Researcher: What surface does the binder cover on this target, 50S ribosomal protein L30 from Candidatus Woesearchaeota?

The target sequence is MADGEDQIAEIKKNLKEDKIVIGTKEVMRELQKGGLSKIFFASNPSAKTEGDISSYARVIGCPTEKLAIPNDELGTVCKKQFFISVVGIKK

The starting minibinder is GLEENRAEIIAAVLELAASGEDREIDFELEDSDGEEYPVRAIKEDGKITVWPDDEMEDAEELHRVAQETIAAVQ

This is the structural model for those sequences.
């Protein structure tokens, strides 16, 4: 399972376990502390957000993946009333 | 700035509260950098919600302003 359904299922599983960090500021903060094992982008993050987070993730060694769903659908998946461009899975 | 963004959020909630029907208002707000971010204000089944963009620097505060305004208009 390596398609969008697997990625969404992984997010939902970790959300139930309270292991999801949601949002650009929160993901960057946790990433800089080395607390994330994986990062998911929505299909449509701003170039700045994607660039900044990907650069730090590369330095830290945190893998990133891009979802097939846009930020409004990712908000719904995370049960938040926000457009969500990025989430992270806690170590 | 934030004061203008608060005012736009409040205005959207008030417009939906005055509406006799379900509808959606999509608009954009500016960060201090001049970057524009989408906001969705929606009335569905008579219930109002507001969706700011997580990339916006004041997203959580704007969400809080929306929630306070929604509670006030019930």
């Amino acid at each position: 399972m390596a398609d969008g359904e697997d990625q969404i299922a992984e997010i939902k599983k970790n959300l139930k376990e309270d292991k999801i960090v949601i949002g650009t500021k929160e993901v960057m903060r946790e990433l800089q502390k080395g607390g994330l094992s994986k990062i998911f982008f929505a299909s449509n993050p701003s170039a700045k957000t994607e660039g900044d987070i990907s650069s730090y993730a590369r330095v830290i060694g945190c893998p990133t993946e891009k979802l097939a769903i846009p930020n409004d659908e990712l908000g719904t998946v995370c049960k938040k009333q926000f457009f969500i461009s990025v989430v992270g899975i806690k170590k | 700035g934030l004061e203008e963004n608060r005012a736009e959020i409040i205005a959207a909630v008030l417009e939906l509260a005055a509406s006799g029907e379900d509808r959606e208002i999509d608009f954009e707000l500016e960060d201090s950098d001049g970057e524009e971010y989408p906001v969705r204000a929606i009335k569905e089944d008579g219930k109002i919600t507001v969706w700011p963009d997580d990339e916006m620097e004041d997203a959580e505060e704007l969400h809080r302003v929306a929630q306070e305004t929604i509670a006030a208009v019930q």

Modeller: It covers a patch of loops and neighbouring helices. The target's Phe82 and Phe83 offer aromatic surfaces, its Thr24, Ser46, Thr49 and Ser85 offer hydroxyls, and charged residues lie around them. The binder meets these with two strands, a loop and a helix. All structures and outcomes here are predictions, untested by experiment. Each design is compared with the best so far, called the reference.

Researcher: What does R40V/W51T do to the starting binder?

Modeller: It is predicted to be very harmful. On the binder's strands, Arg40 forms a salt bridge with target Asp72 and rests on Phe83, while Trp51 lies against target Gln81 and Phe82. The smaller replacements yield no reliable pose, plausibly because both charge and covering surface disappear.

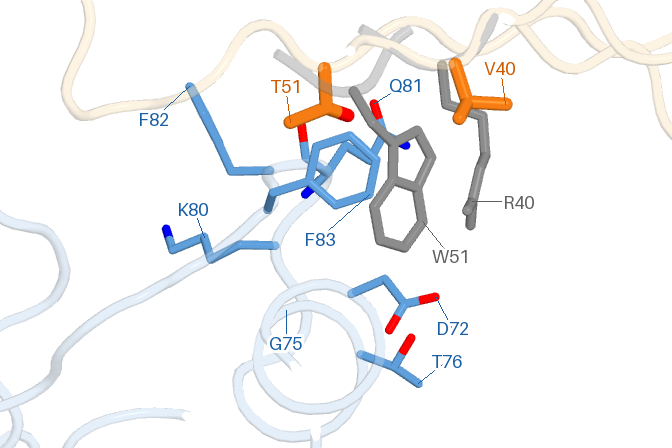
R40V/W51T is overlaid on the earlier pose near target Asp72, Gln81, Phe82 and Phe83, with old side chains gray, new ones orange and target residues blue. Throughout, dashed lines are the polar contacts of just the one model drawn; the text counts only contacts that most of the models share.

Researcher: And E35V/D53S?

Modeller: Computed binding goes up sharply, making this the reference. Strand position 35 has no lasting target contact either way, and Ser53 only grazes target Phe83, where Asp53 packed. However, binder Trp51 gains contact with Phe83, Asp54 adds a hydrogen bond to target Ser85, and Glu55 settles against target Ser46. A smaller, neutral residue may let its neighbours seat better, though neither edit is isolated.

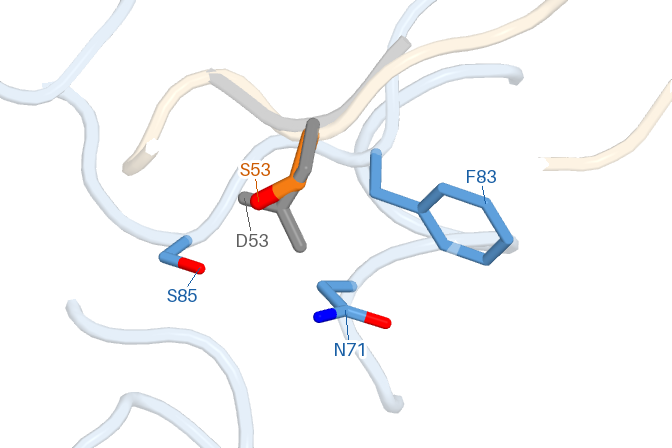
D53S is shown with target Asn71, Phe83 and Ser85.

Researcher: What about V39M/D58N?

Modeller: Computed binding falls steeply. Strand position 39 brushes target Phe83 before and after, while loop position 58 loses a faint touch on target Lys25. Elsewhere, binder Glu55 loses its hydrogen bond to target Ser85, and Asp54 comes off Phe83, suggesting an indirect disturbance of the loop.

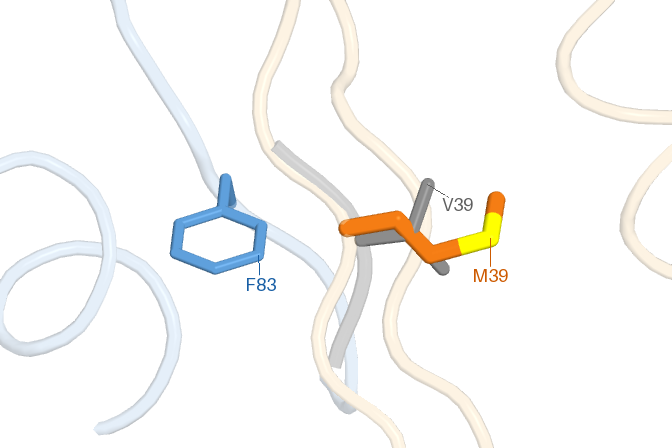
V39M is shown beside target Phe83.

Researcher: How does E55L/M56Q fare?

Modeller: The pair is predicted to be strongly harmful, with no dependable placement. Binder Met56 hardly reaches target Lys25, but Glu55 hydrogen-bonds to target Ser46, Thr49 and Ser85. Leucine's side chain cannot accept hydrogen bonds, which makes it the likelier cause.

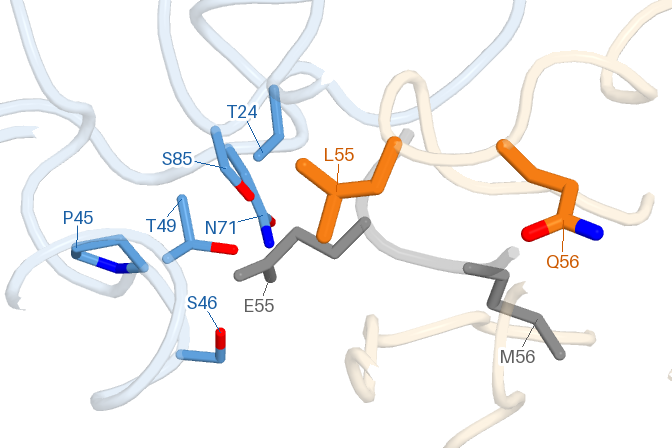
E55L/M56Q is shown with target Ser46, Thr49 and Ser85.

Researcher: What happens with D54R?

Modeller: Computed binding drops heavily. The binder's loop residue Asp54 nestles against target Gly23 and Ile84 and hydrogen-bonds to both backbone and side chain of target Thr24 and Ser85. With arginine the pose becomes uncertain, probably because a long, positive donor cannot replace a compact acceptor.

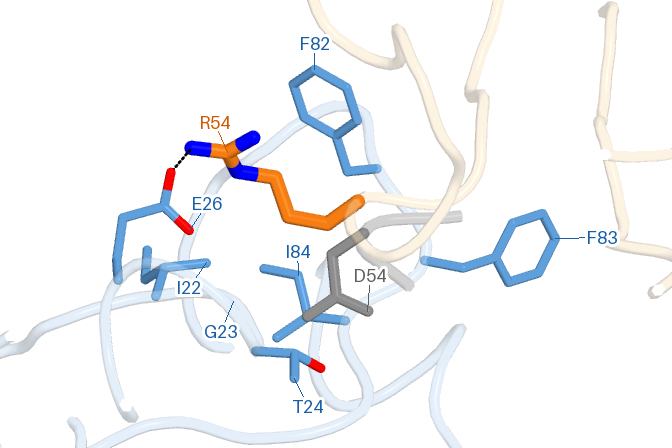
D54R is shown among target Gly23, Thr24, Phe83 and Ile84.

Researcher: And E57L, in the same loop?

Modeller: It is predicted to be very harmful. The backbone hydrogen bond to target Lys25 survives, but binder Asp54 and Ala59 lose packing on the target's phenylalanines, and His63 loses its hydrogen bond to target Gln81. Leucine may favor a different loop shape; its own contact doesn't explain the drop.

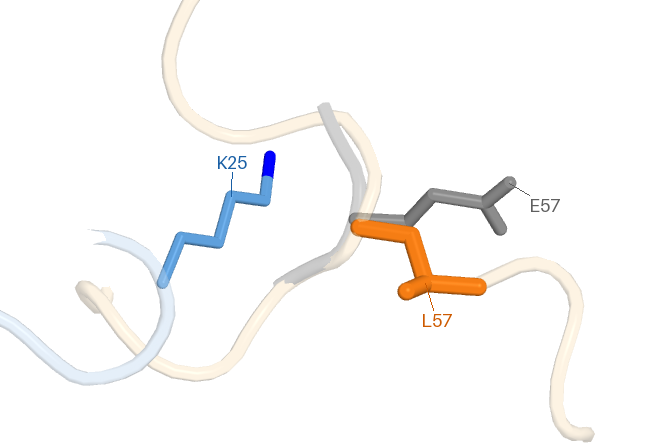
E57L is shown beside target Lys25.

Researcher: What does D33Y/E55K give?

Modeller: A large fall in computed binding, and no credible pose. Binder Asp33, in another loop, only skims target Lys48. Lysine at 55 puts a positive charge where glutamate accepted hydrogen bonds, a probable mismatch, though the tyrosine may contribute.

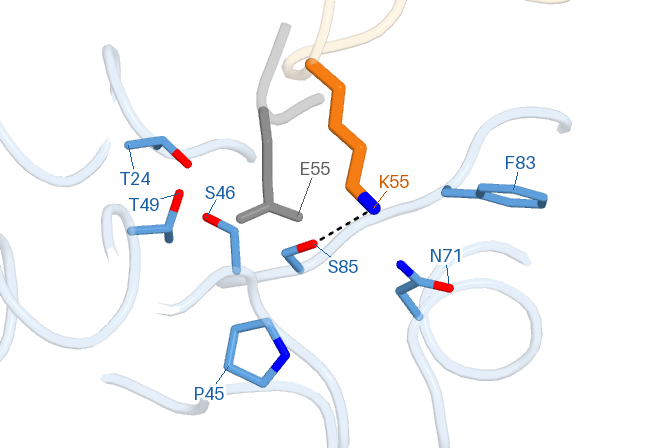
E55K is shown near target Ser46, Thr49 and Ser85.

Researcher: What about R40S alone?

Modeller: Computed binding goes down. Serine loses the salt bridge to target Asp72 and scarcely reaches Phe83, while binder Asp54 and His63 each lose a hydrogen bond. Arginine's length and charge both seem useful.

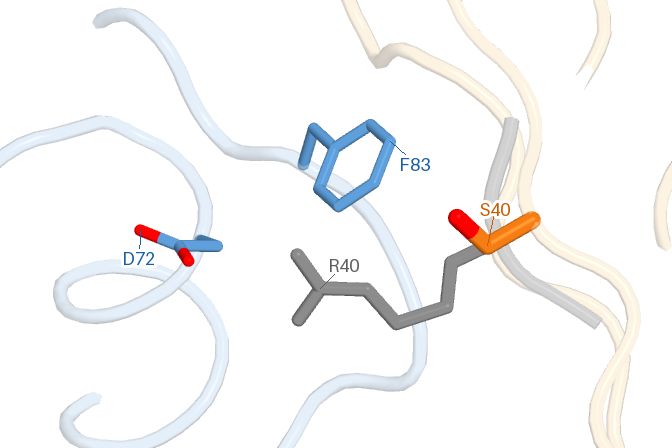
R40S is shown with target Asp72 and Phe83.

Researcher: How about S53A/D54E?

Modeller: That is predicted to be severely harmful, leaving the pose unresolved. Binder Ser53 has little target contact to lose. Glutamate keeps Asp54's charge but adds a carbon, so the fit by target Thr24 and Ser85 may demand an exact length, although alanine's share is unknown.

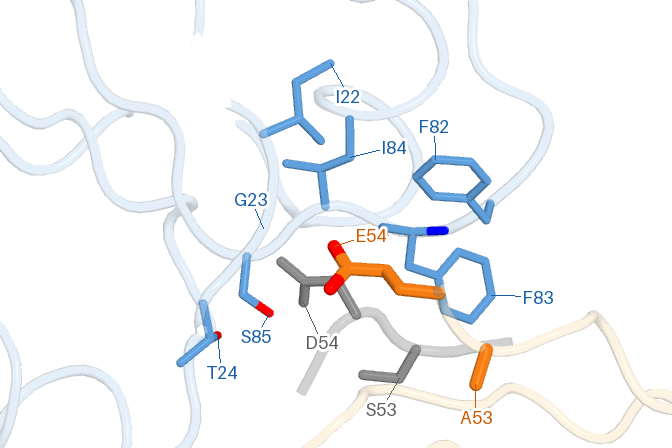
S53A/D54E is shown with target Thr24, Phe83 and Ser85.

Researcher: And P52D/E57Q/E60R?

Modeller: Computed binding declines greatly. Strand position 52 keeps its backbone hydrogen bond to target Phe83 but stops packing on Phe82. Gln57 retains the bond to target Lys25, and helix position 60 loses a slight touch on Phe82. Despite some new contacts, binder Glu55 also loses its bond to target Ser85. A carboxylate probably suits the aromatic ring poorly, but the edits can't be separated.

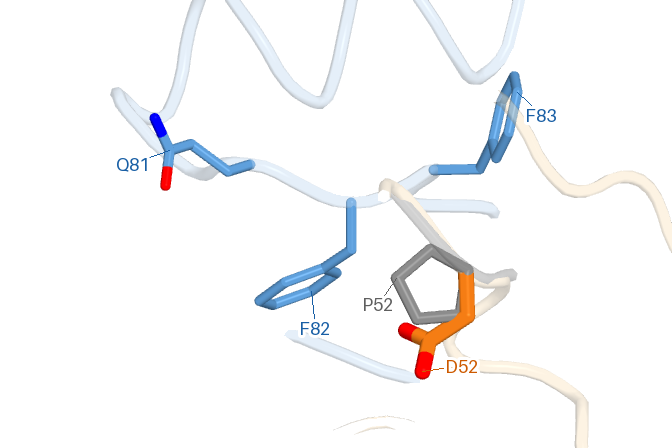
P52D is shown with target Gln81, Phe82 and Phe83.

Researcher: What comes of R40Q/E55Q/E57Y?

Modeller: The combination is predicted to be highly harmful, and no trustworthy pose emerges. Glutamine at 40 cannot form the salt bridge to target Asp72, and at 55 it offers the target's hydroxyls a weaker, neutral acceptor. Tyrosine adds bulk beside target Lys25. Any of these could matter.

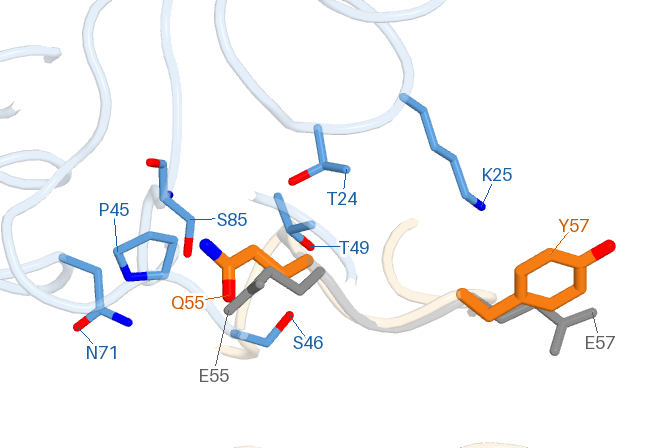
E55Q/E57Y is overlaid on the earlier pose near target Lys25, Ser46, Thr49 and Ser85.

Researcher: What about V39F/W51S/D54V?

Modeller: Computed binding plunges, with no settled placement. Serine cannot match binder Trp51's spread across target Gly75, Gln81, Phe82 and Phe83, and valine lacks Asp54's hydrogen-bonding side chain. Either loss might suffice, obscuring the effect of phenylalanine at the marginal position 39.

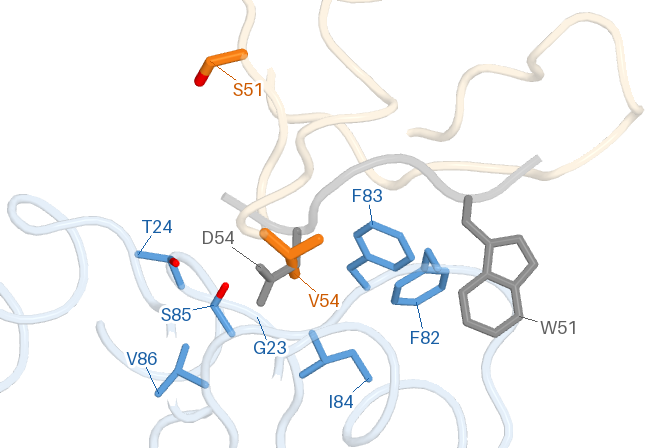
W51S/D54V is shown with target Thr24, Phe82, Phe83 and Ser85.

Researcher: And P52V?

Modeller: It is predicted to be helpful and joins the reference. Like proline, valine packs on target Phe82 and keeps the backbone hydrogen bond to Phe83. Binder Trp51 gains contact with target Asp72, while Asp54 and Ala59 lose some packing. Those trades don't clearly explain the gain, but valine's preference for strands might.

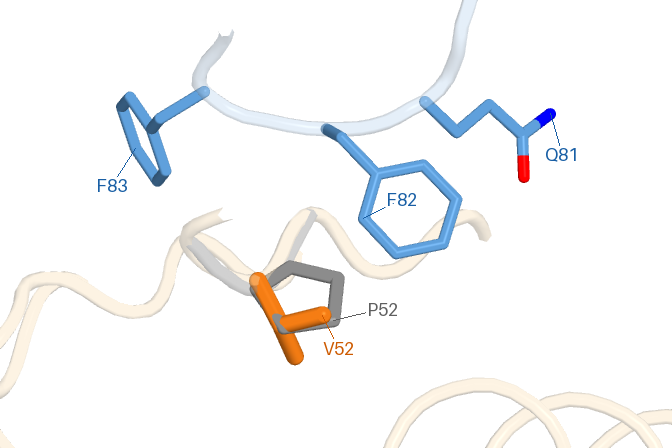
P52V is shown with target Gln81, Phe82 and Phe83.

Researcher: How does P38A/S53E turn out?

Modeller: Computed binding goes far down, and the pose is no longer dependable. Binder Pro38 rests on target Phe83, and alanine offers less surface. Glutamate returns an acid to position 53, near the same ring. Either could unsettle this patch.

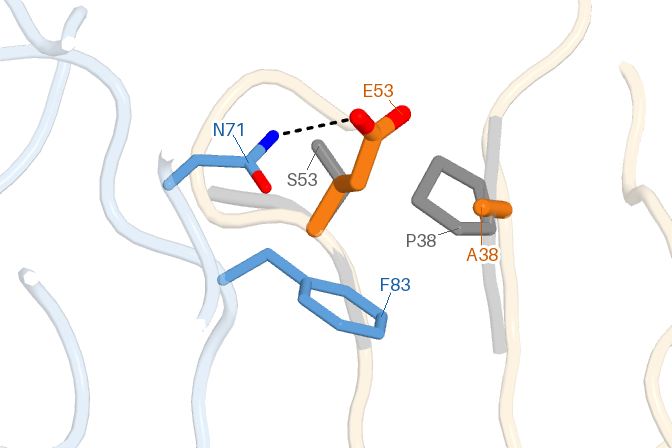
P38A/S53E is shown with target Asn71 and Phe83.

Researcher: What does R40D do?

Modeller: It is predicted to be very harmful. Aspartate still packs on target Phe83, but the salt bridge is gone, as is binder His63's hydrogen bond to target Gln81. Placing a negative charge near target Asp72 plausibly explains why the penalty exceeds serine's.

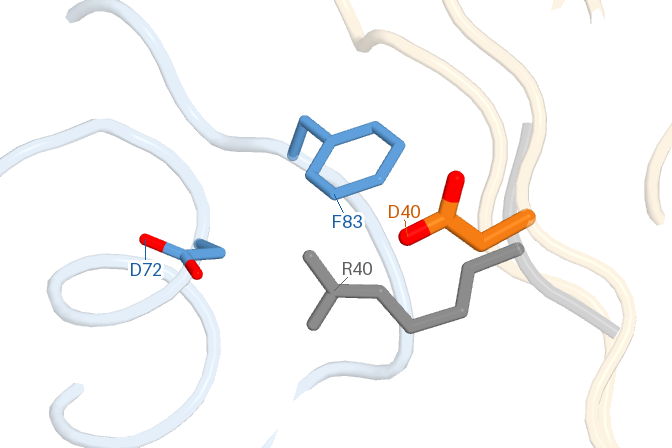
R40D is shown with target Asp72 and Phe83.

Researcher: And S32P/Y37L/E57P?

Modeller: Computed binding goes up, and all three edits enter the reference. Pro32 in a loop and Leu37 in a strand make no lasting target contact, where Tyr37 grazed target Ser46. Pro57 keeps the backbone bond to target Lys25. Binder Asp33 gains a salt bridge with target Lys48, and Ala59 returns to target Phe82. The prolines may stiffen their loops favorably, but no single edit can be credited.

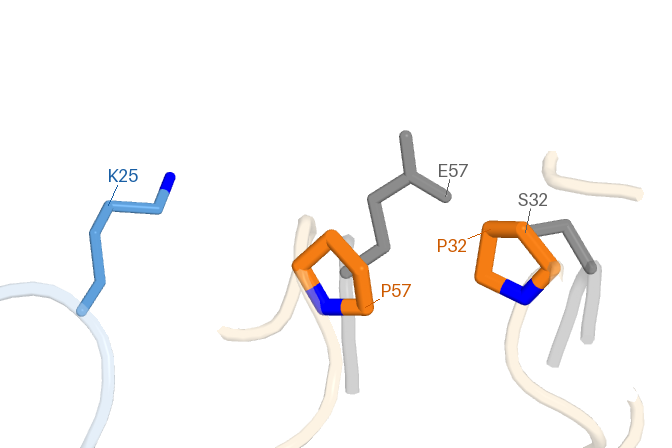
S32P/E57P is shown with target Lys25.

Researcher: What about W51F/E55G/D58Y?

Modeller: This is predicted to be strongly harmful, without a convincing pose. Phenylalanine offers less surface than Trp51, and glycine removes the side chain that bonds to target Ser46, Thr49 and Ser85. Binder Asp58 has no stable target contact, so the other two edits are likelier causes.

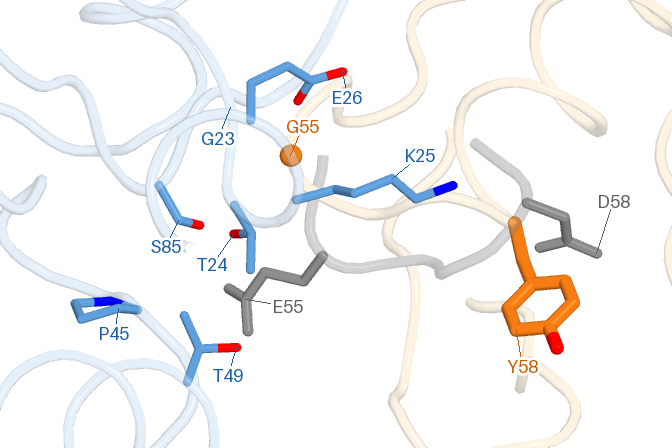
E55G/D58Y is overlaid on the earlier pose near target Lys25, Thr49 and Ser85.

Researcher: Which design is best overall?

Modeller: The one carrying S32P/E35V/Y37L/P52V/D53S/E57P, whose interface is confidently modelled and whose computed binding is far above the start.

Its sequence is GLEENRAEIIAAVLELAASGEDREIDFELEDPDGVELPVRAIKEDGKITVWVSDEMPDAEELHRVAQETIAAVQ

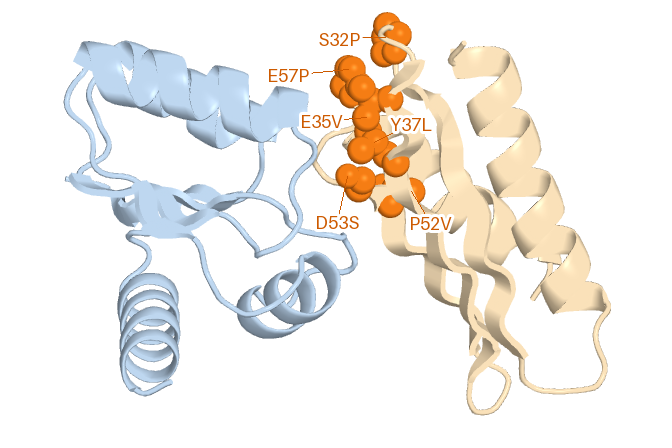
The whole final complex shows the target pale blue, the binder pale orange and the changed side chains as orange spheres.

Researcher: So what does this target want from a binder?

Modeller: The predictions favor two acidic loop residues: a short Asp54 against target Thr24 and Ser85, and Glu55 reaching target Ser46, Thr49 and Ser85. They also favor nonpolar cover for target Phe82 and Phe83, supplied by the binder's Pro38, broad Trp51 and Val52. At the edges, binder Arg40 pairs with target Asp72, and binder Asp33 with target Lys48. Serine at 53 and prolines at 32 and 57 accompany gains, though only in combinations.

The predictions argue against replacing Asp54, shortening Arg40 or reversing its charge, and putting leucine at 57. Every design altering Trp51 or Glu55 also fares much worse, always alongside other edits. The favored approach is to keep those anchoring side chains and adjust the residues that position them.